The target was an acetyltransferase, an enzyme that transfers acetyl groups. Its binding site ran from a hydrophobic patch, along a strand bearing polar and charged side chains, into a helix with two adjacent tyrosines.

Target sequence: MIKWLRRKILGIPHNDFHPTAWIHGDPVIGKGVYIGGYSIVNAKGVEVRIGDHCDIASFVSINSADSHKRCIGLSKDIDRKPIVLEKNVFVGSHVVIKGGAHIGEHSVVASGCVVDGVRIPPYSLIFGNPMQVREGYYKEKVRGQ

The starting binder was an antibody Fv: VH: QVQLQQSGAELVKPGASVKLSCKASGYTSDFVIYYWVKQRPGQGLEWIGEINTFDDVTNFNEKFKSKATLTVDKSSSTAYMQLSSLTSEDSAVYYCTRWNNPPYWGQGTLVTVSA VL: DIQMTQSPASLSVSVGETVTITCRASENVYRNLAWYQQKQGKSPQLLVYAASYLGDGVPSRFSGSGSGTQYSLKINSLQSEDFGSYYCQHFGKVTITFGGGTKLEIK

Predicted structure:
């Protein structure tokens, strides 16, 4: 099935990534980025940046919005916080990235992690729920190339 | 529930090498970090280094970079630590630890280095 | 490397008392901190992981708290089986450090 026809049948907005990837809003996406199937990038109303050469695997949620307070009547507004993935960040399958997350370059988010809305230093190994971070995990390995 | 079974006690001569094993059993996930910890008699706990099973990258306490080599056999769920150029300072109990939140500890392996 | 300053180094207390052991990291460890109990001749046993979650089978008289650089283990109403050594451990950086330990003795 041709990519444009598949998206049209499924109602998925047009984008240059996997036929089942959903891009909402206007994220700033760098060169050489891969976004796998069934992944969602929600950049509506706040800035979402994905740096050069990031690999985003399948079933990833990069979601700047949290509507739970509006939904239950605690607020009239949806909480929206920016997301930044610096260059060369790998995001494993079934990862959730919350609004406010800033992931430093050359970091790995292991599959199944829920990433908190905080700044994470470069070269980190990021895993689990609750999130755990090993800073500088790849620094000597990468720079020794 | 995960269980870690470590290899048996070792009595070795100075200058030799020893390879310790740590076999994980029970329900396991694809991603784990194996840590190794040294404890000399009457002393505290000292981290040696680790290996993760996602990409096999190792990281070490600087004291042990030239002393320890870490590997993992994913098909048998077994982590290994080789200690080289043994001296009396290497006589200790060595623990393996498997961290995948929460951590699990092995029973320890006593290594005795004696002339 | 992150330095872990664990205090006190030892305590002499009575059964039924409440104690607090502290662990201070030289840098933020992002609640990636565990507490262990070690009886003489035994392997360390997990008490608390991720700063505040109790390990399986750990009595509710144990609790962990803290964030950033400051963490605590609290033991309410000490029992005779609680005497031994206690260690904190972080893993927020490439290197991992244990605290120096706290020996908890019967008064």
């Amino acid at each position: 099935m041709i990519k444009w026809l598949r998206r049209k049948i499924l109602g998925i907005p047009h984008n240059d990534f996997h036929p089942t990837a959903w891009i909402h809003g206007d994220p700033v996406i760098g060169k050489g980025v891969y976004i796998g199937g069934y992944s969602i990038v929600n950049a509506k109303g706040v800035e979402v940046r994905i740096g050069d050469h990031c690999d985003i695997a399948s079933f990833v949620s990069i979601n700047s919005a949290d509507s739970h307070k509006r939904c239950i009547g605690l607020s009239k507004d949806i909480d929206r916080k920016p997301i930044v993935l610096e260059k060369n960040v790998f995001v494993g399958s079934h990862v959730v990235i919350k609004g406010g997350a800033h992931i430093g370059e050359h970091s790995v988010v292991a599959s199944g992690c829920v990433v908190d809305g905080v700044r994470i230093p470069p070269y980190s190994l990021i895993f689990g729920n609750p999130m755990q971070v090993r800073e500088g995990y790849y620094k000597e390995k990468v720079r020794g190339q | 529930q995960v269980q870690l079974q470590q290899s048996g006690a070792e009595l070795v001569k100075p200058g030799a090498s020893v390879k310790l094993s740590c076999k994980a059993s029970g329900y396991t996930s694809d991603f784990v970090i194996y840590y190794w910890v040294k404890q000399r008699p009457g002393q505290g706990l000292e981290w040696i280094g680790e290996i993760n099973t996602f990409d096999d990258v190792t990281n070490f306490n600087e004291k042990f970079k030239s002393k320890a080599t870490l590997t993992v056999d994913k098909s048998s769920s077994t982590a290994y630590m080789q200690l080289s150029s043994l001296t009396s300072e290497d006589s200790a109990v060595y623990y393996c630890t498997r961290w995948n939140n929460p951590p699990y500890w092995g029973q320890g392996t006593l290594v005795t280095v004696s002339a | 490397d992150i330095q872990m300053t664990q205090s006190p180094a030892s305590l002499s207390v009575s059964v039924g008392e409440t104690v607090t052991i502290t662990c201070r990291a030289s840098e933020n460890v992002y609640r990636n901190l565990a507490w262990y109990q070690q009886k003489q001749g035994k392997s360390p046993q997990l008490l608390v992981y991720a700063a505040s979650y109790l390990g399986d089978g750990v009595p509710s008289r144990f609790s962990g708290s803290g964030s950033g650089t400051q963490y605590s283990l609290k033991i309410n109403s000490l029992q005779s089986e609680d005497f031994g050594s206690y260690y904190c451990q972080h893993f927020g950086k490439v290197t991992i450090t244990f605290g120096g330990g706290t020996k908890l003795e019967i008064k």

Binder residues are marked HC (heavy chain) or LC (light chain), and unmarked residues belong to the target. Numbering is sequential along each chain and follows no antibody scheme. All structures and outcomes here were computed, not measured, and real binding may differ.

In the starting model, HC Phe31 lay against Ala110, Leu125 and Phe127. The third LC loop followed the strand at Arg134 and Glu135, while the second HC loop met Tyr137, Tyr138 and Lys141 on the helix. This design was the first baseline, meaning the best design so far, from which each mutant was made.

## HC Asn101→Gln

The complex bearing HC Asn101→Gln was predicted to be about as tight as the baseline. Asparagine already rested against Gln132, and the longer glutamine kept that contact and added a hydrogen bond. The bond may only have replaced one to water, and the substitution was not kept.

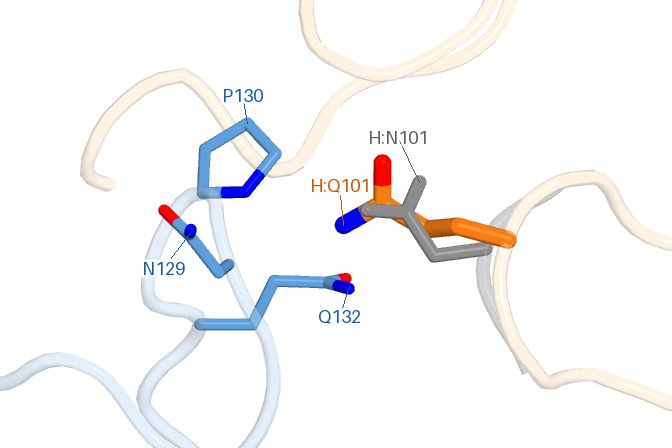
HC Asn101→Gln near Asn129, Pro130 and Gln132, with the old side chain gray, the new one orange and target residues blue. The close-ups each come from a single predicted structure, whose polar contacts are dashed; a bond that most other predictions lack is treated as absent in the text.

## HC Tyr35→Ile

The HC Tyr35→Ile mutant was expected to be about as able to bind as the baseline. Neither side chain made a lasting contact with the target, so the ring seemed dispensable, but isoleucine offered nothing in return. Tyrosine stayed.

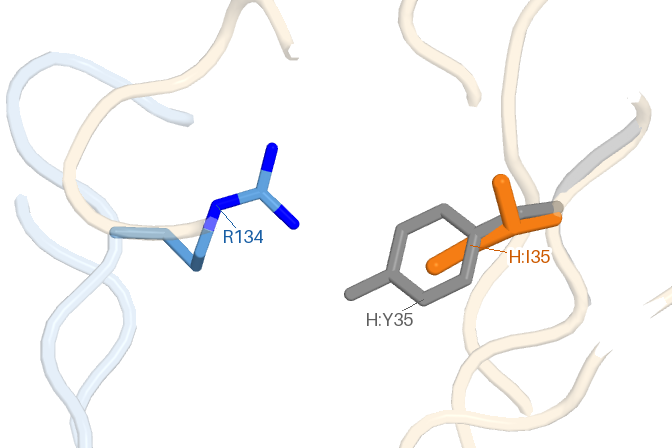
HC Tyr35→Ile, shown with Arg134.

## HC Asn52→Arg/LC Tyr53→Phe

With HC Asn52→Arg/LC Tyr53→Phe, the antibody was predicted to bind far less avidly than the baseline. The asparagine had hydrogen-bonded to Tyr137, and the LC tyrosine had touched Pro130. The mutant could not be placed reliably and was dropped. A long, charged arginine may have crowded the helix, though the two substitutions were not separated.

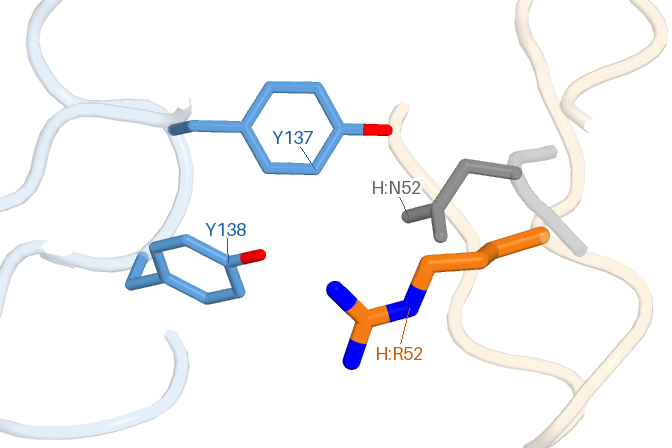
HC Asn52→Arg laid onto the earlier design's pose, beside Tyr137 and Tyr138.

## HC Glu50→Trp

Next came HC Glu50→Trp, which greatly diminished modelled binding. Glutamate had formed a salt bridge with Arg134 and a hydrogen bond to Tyr137, engaging strand and helix together. No trustworthy arrangement emerged with tryptophan, plausibly because it removed the charge and added considerable bulk. Glutamate was retained.

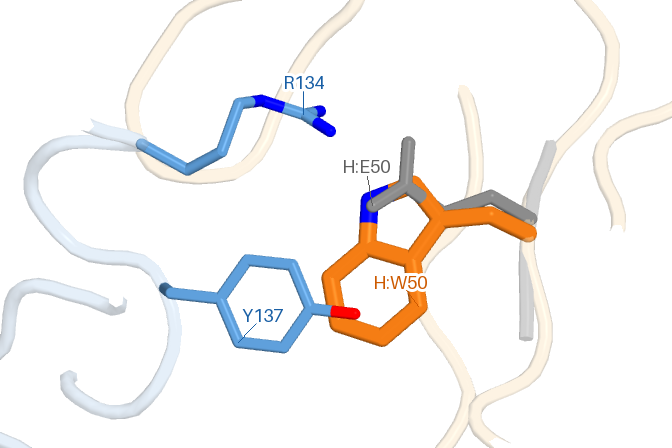
HC Glu50→Trp superimposed on the earlier design's pose, with Arg134 and Tyr137.

## HC Asn59→Phe/LC Asn32→Leu

For HC Asn59→Phe/LC Asn32→Leu, the computation gave weaker binding. HC Asn59 had only grazed Tyr137 and Lys141, while LC Asn32 had sat against Gln132. Both polar amides became hydrophobic groups, but the mutant's placement was too uncertain to show which mattered. The pair was set aside.

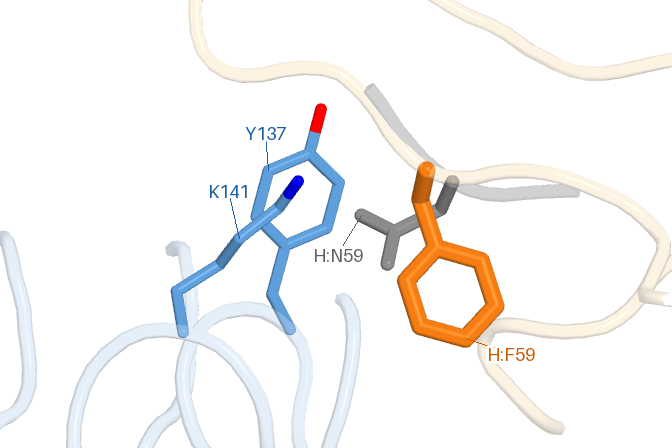
HC Asn59→Phe beside Tyr137 and Lys141.

## HC Ile33→Met/HC Val57→Asp

The modelled complex bearing HC Ile33→Met/HC Val57→Asp was far looser than the baseline. Isoleucine had contacted Phe127, and valine had nestled among Tyr137, Tyr138 and Lys141. The mutant had no dependable binding geometry and was discarded. Burying a carboxylate against two aromatic rings could have been costly, although methionine may also have contributed.

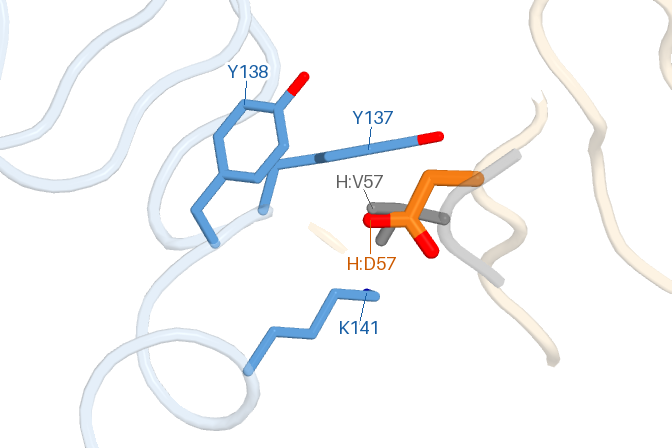
HC Val57→Asp among Tyr137, Tyr138 and Lys141.

## HC Phe31→Trp/LC Tyr30→Phe

HC Phe31→Trp/LC Tyr30→Phe was expected to leave the antibody about equally able to bind. Tryptophan kept the contact with Ala110 but exchanged Leu125 and Phe127 for Ser111. Removing the LC hydroxyl cost a hydrogen bond to Glu135, while HC Asn101 gained one to the Pro130 backbone. These shifts may have balanced out, and neither substitution was kept.

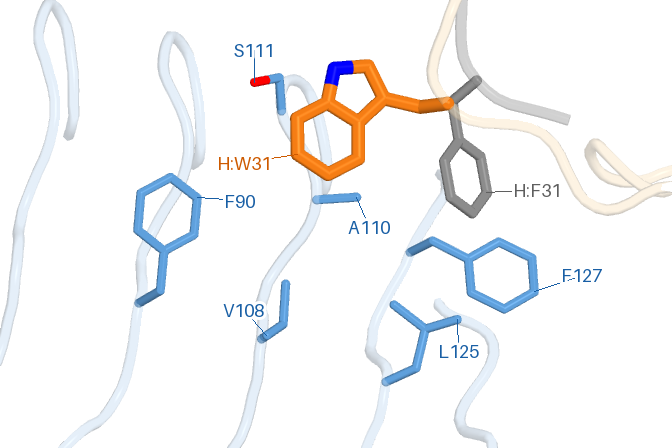
HC Phe31→Trp with Phe90, Val108, Ala110, Ser111, Leu125 and Phe127.

## LC Gly92→Leu

The antibody with LC Gly92→Leu was predicted to bind more avidly than the baseline. Glycine had held Glu135 through a hydrogen bond between their backbones. Leucine preserved that bond and laid its side chain against the same residue, probably helping by burying more surface along the strand. This mutant became the baseline.

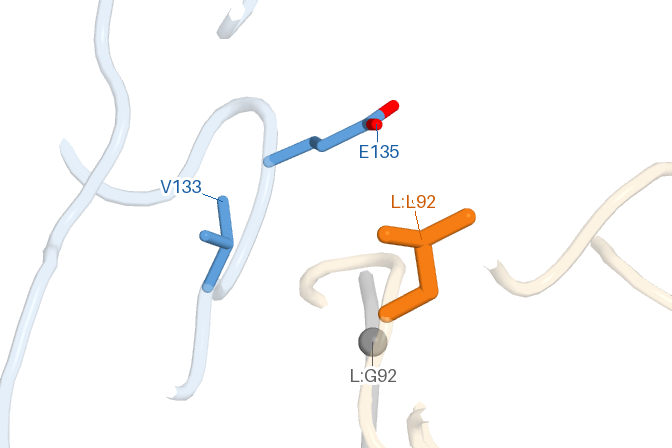
LC Gly92→Leu beside Val133 and Glu135.

## HC Asn52→Thr/HC Asn59→Leu

With HC Asn52→Thr/HC Asn59→Leu, computed binding was sharply diminished. In the new baseline, HC Asn52 touched Leu125 and hydrogen-bonded to Tyr137, while HC Asn59 bonded to the Tyr137 backbone. A leucine side chain could not supply that bond, and the branched threonine may have fitted poorly. Without a reliable model of the complex, both explanations remained conjecture, and the pair was dropped.

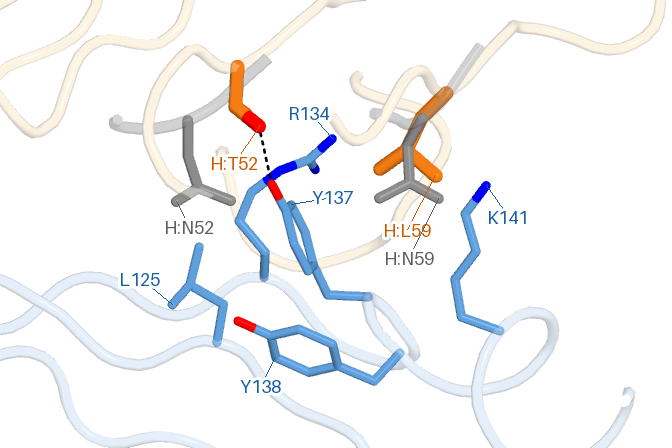
HC Asn52→Thr/HC Asn59→Leu with Leu125, Arg134, Tyr137, Tyr138 and Lys141.

## HC Asn52→Leu/LC Tyr30→Asn

The calculation for HC Asn52→Leu/LC Tyr30→Asn indicated tighter binding. Leucine gave up the hydrogen bond to Tyr137 and packed against both that residue and Leu125. LC position 30 had no persistent contact before or after. Elsewhere, framework residue HC Lys65 gained a salt bridge with Glu140, and HC Phe54 lost contact with Phe90, Val108 and Ala110.

Leucine, similar in shape to asparagine but nonpolar, plausibly suited its hydrophobic neighbours, although neither substitution was tested alone. Both entered the baseline.

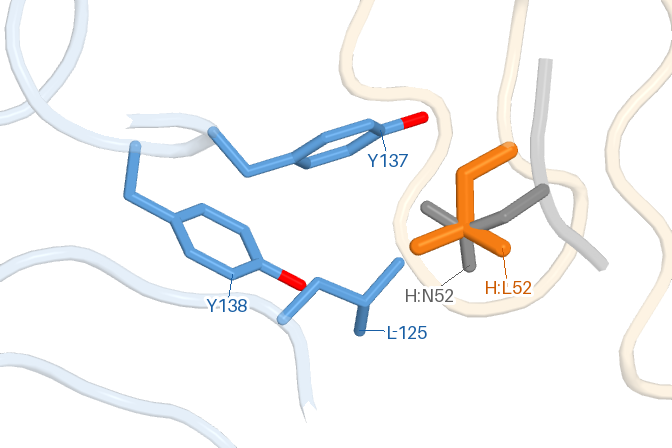
HC Asn52→Leu beside Leu125, Tyr137 and Tyr138.

## HC Thr58→Gln

The complex bearing HC Thr58→Gln was predicted to be about as stable as the baseline. Threonine had only brushed Lys141, whereas the mutant hydrogen-bonded to it through the HC backbone. Such a bond does not require a glutamine side chain, which may explain the lack of benefit. Threonine stayed.

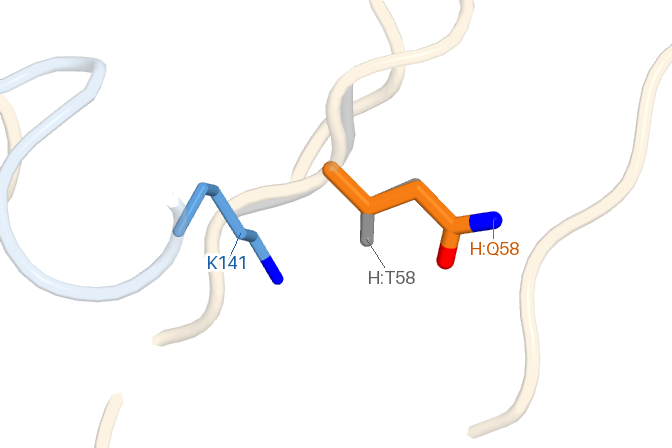
HC Thr58→Gln near Lys141.

## HC Pro102→Leu

HC Pro102→Leu was expected to leave the antibody better able to bind. Neither residue steadily touched the target, but nearby HC Trp99 gained packing against Gln132, and the HC Asn101 backbone gained a hydrogen bond to it. The HC Thr58 backbone also bonded to Lys141. Releasing proline's constraint may have let the third HC loop settle more favorably. The substitution was carried forward.

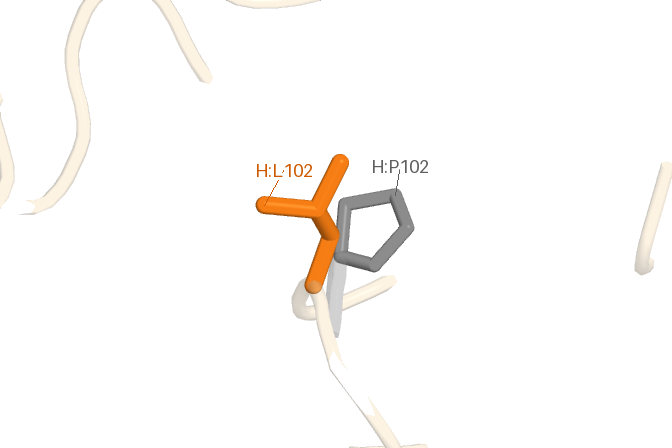
HC Pro102→Leu, with no target residue close enough to be drawn.

## HC Val57→Leu/LC Leu92→Phe

With HC Val57→Leu/LC Leu92→Phe, the antibody was predicted to bind far less avidly. The HC leucine kept Tyr138 and Lys141 but lost Tyr137, while the LC phenylalanine preserved both contacts with Glu135. Hydrogen bonds from HC Asn59 to the Tyr137 backbone and between the LC Val94 and Glu135 backbones disappeared. New packing on Phe90, Pro130 and Gln132 evidently did not compensate. Either larger side chain could have shifted the interface, and neither was kept.

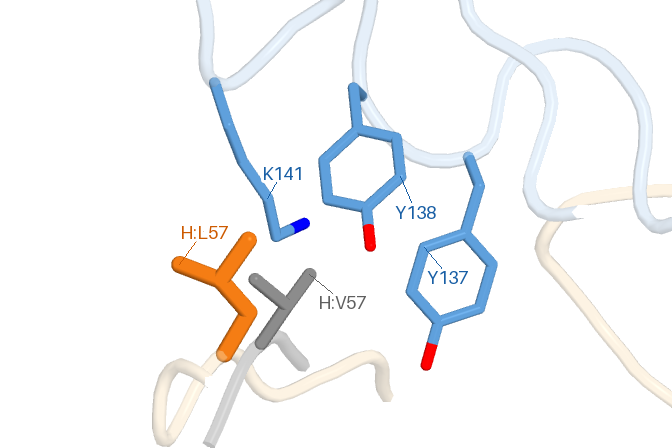
HC Val57→Leu with Tyr137, Tyr138 and Lys141.

## HC Asn59→Gln

HC Asn59→Gln left modelled binding essentially unaffected. Glutamine maintained the hydrogen bond to the Tyr137 backbone and added packing on that residue. LC Lys93 gained a salt bridge with Glu135, but LC Val94 lost its backbone bond to Glu135 and its contact with Tyr137. The exchange appeared even, and asparagine remained.

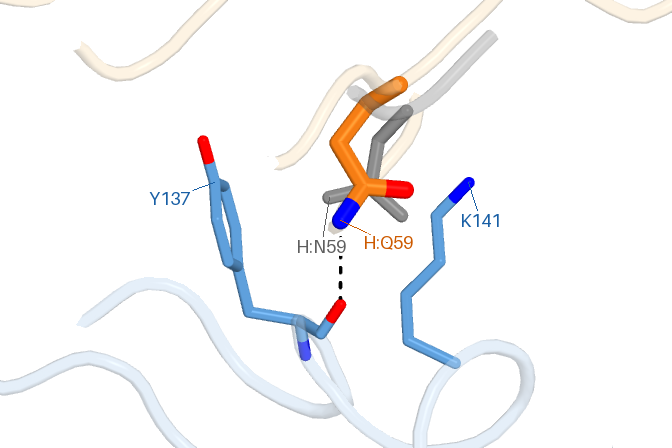
HC Asn59→Gln beside Tyr137 and Lys141.

## LC Ile96→Asp

For LC Ile96→Asp, the computation gave much weaker binding. Isoleucine had lain against Arg134, and aspartate, despite its complementary charge, made no stable target contact. Hydrogen bonds from the backbones of LC Lys93 to Arg134, HC Asn101 to Gln132 and HC Thr58 to Lys141 were also lost. Already paired with HC Glu50, Arg134 probably benefited more from nonpolar support than from a second acid. Isoleucine was retained.

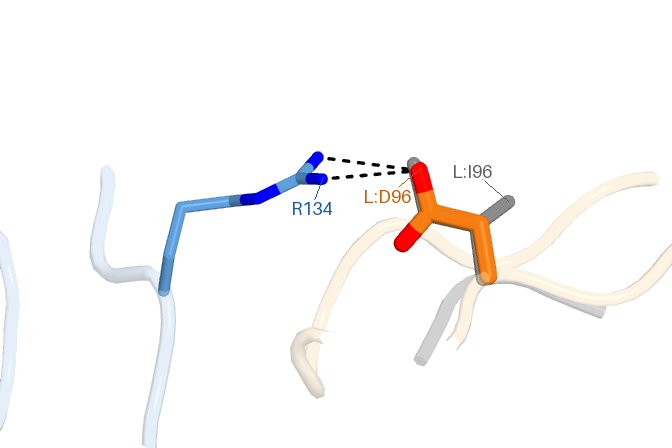
LC Ile96→Asp beside Arg134.

## The resulting design

The best design combined HC Asn52→Leu/HC Pro102→Leu/LC Tyr30→Asn/LC Gly92→Leu. It was predicted to bind far better than the starting antibody, with moderate confidence in the modelled interface.

Final sequence: VH: QVQLQQSGAELVKPGASVKLSCKASGYTSDFVIYYWVKQRPGQGLEWIGEILTFDDVTNFNEKFKSKATLTVDKSSSTAYMQLSSLTSEDSAVYYCTRWNNLPYWGQGTLVTVSA VL: DIQMTQSPASLSVSVGETVTITCRASENVNRNLAWYQQKQGKSPQLLVYAASYLGDGVPSRFSGSGSGTQYSLKINSLQSEDFGSYYCQHFLKVTITFGGGTKLEIK

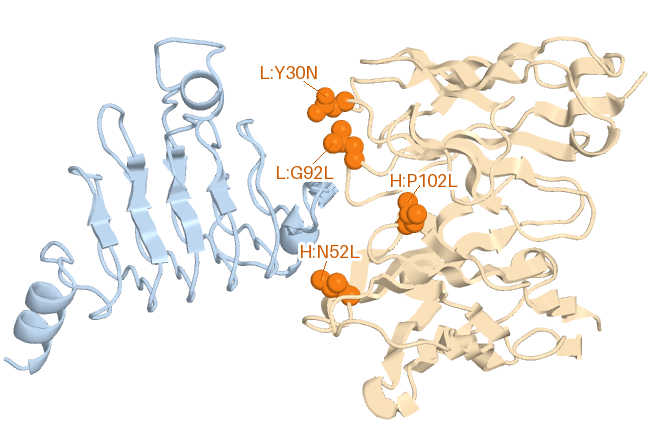
The whole final complex, with the target pale blue, the binder pale orange and side chains that differ from the start as orange spheres.

## What the target favored

The predictions favored a binder centered on the stretch from Arg134 to Tyr137. Arg134 was best served by an acid at HC 50 and a hydrophobic side chain at LC 96. LC residues 92 to 94 held the strand through their backbones, with leucine at LC 92 adding useful packing. HC Phe31 and HC Trp99 covered Phe127 with aromatic rings, and leucine in place of proline at HC 102 seemed to help indirectly.

Around Tyr137, the favored arrangement was leucine at HC 52, a compact valine at HC 57 and an amide at HC 59, though much of that evidence came from paired substitutions. Extra hydrogen bonds did not by themselves ensure a predicted gain. The changes to avoid were most clearly tryptophan at HC 50 and aspartate at LC 96, and more tentatively arginine or threonine at HC 52, an acid or extra bulk at HC 57, and hydrophobic replacements at HC 59.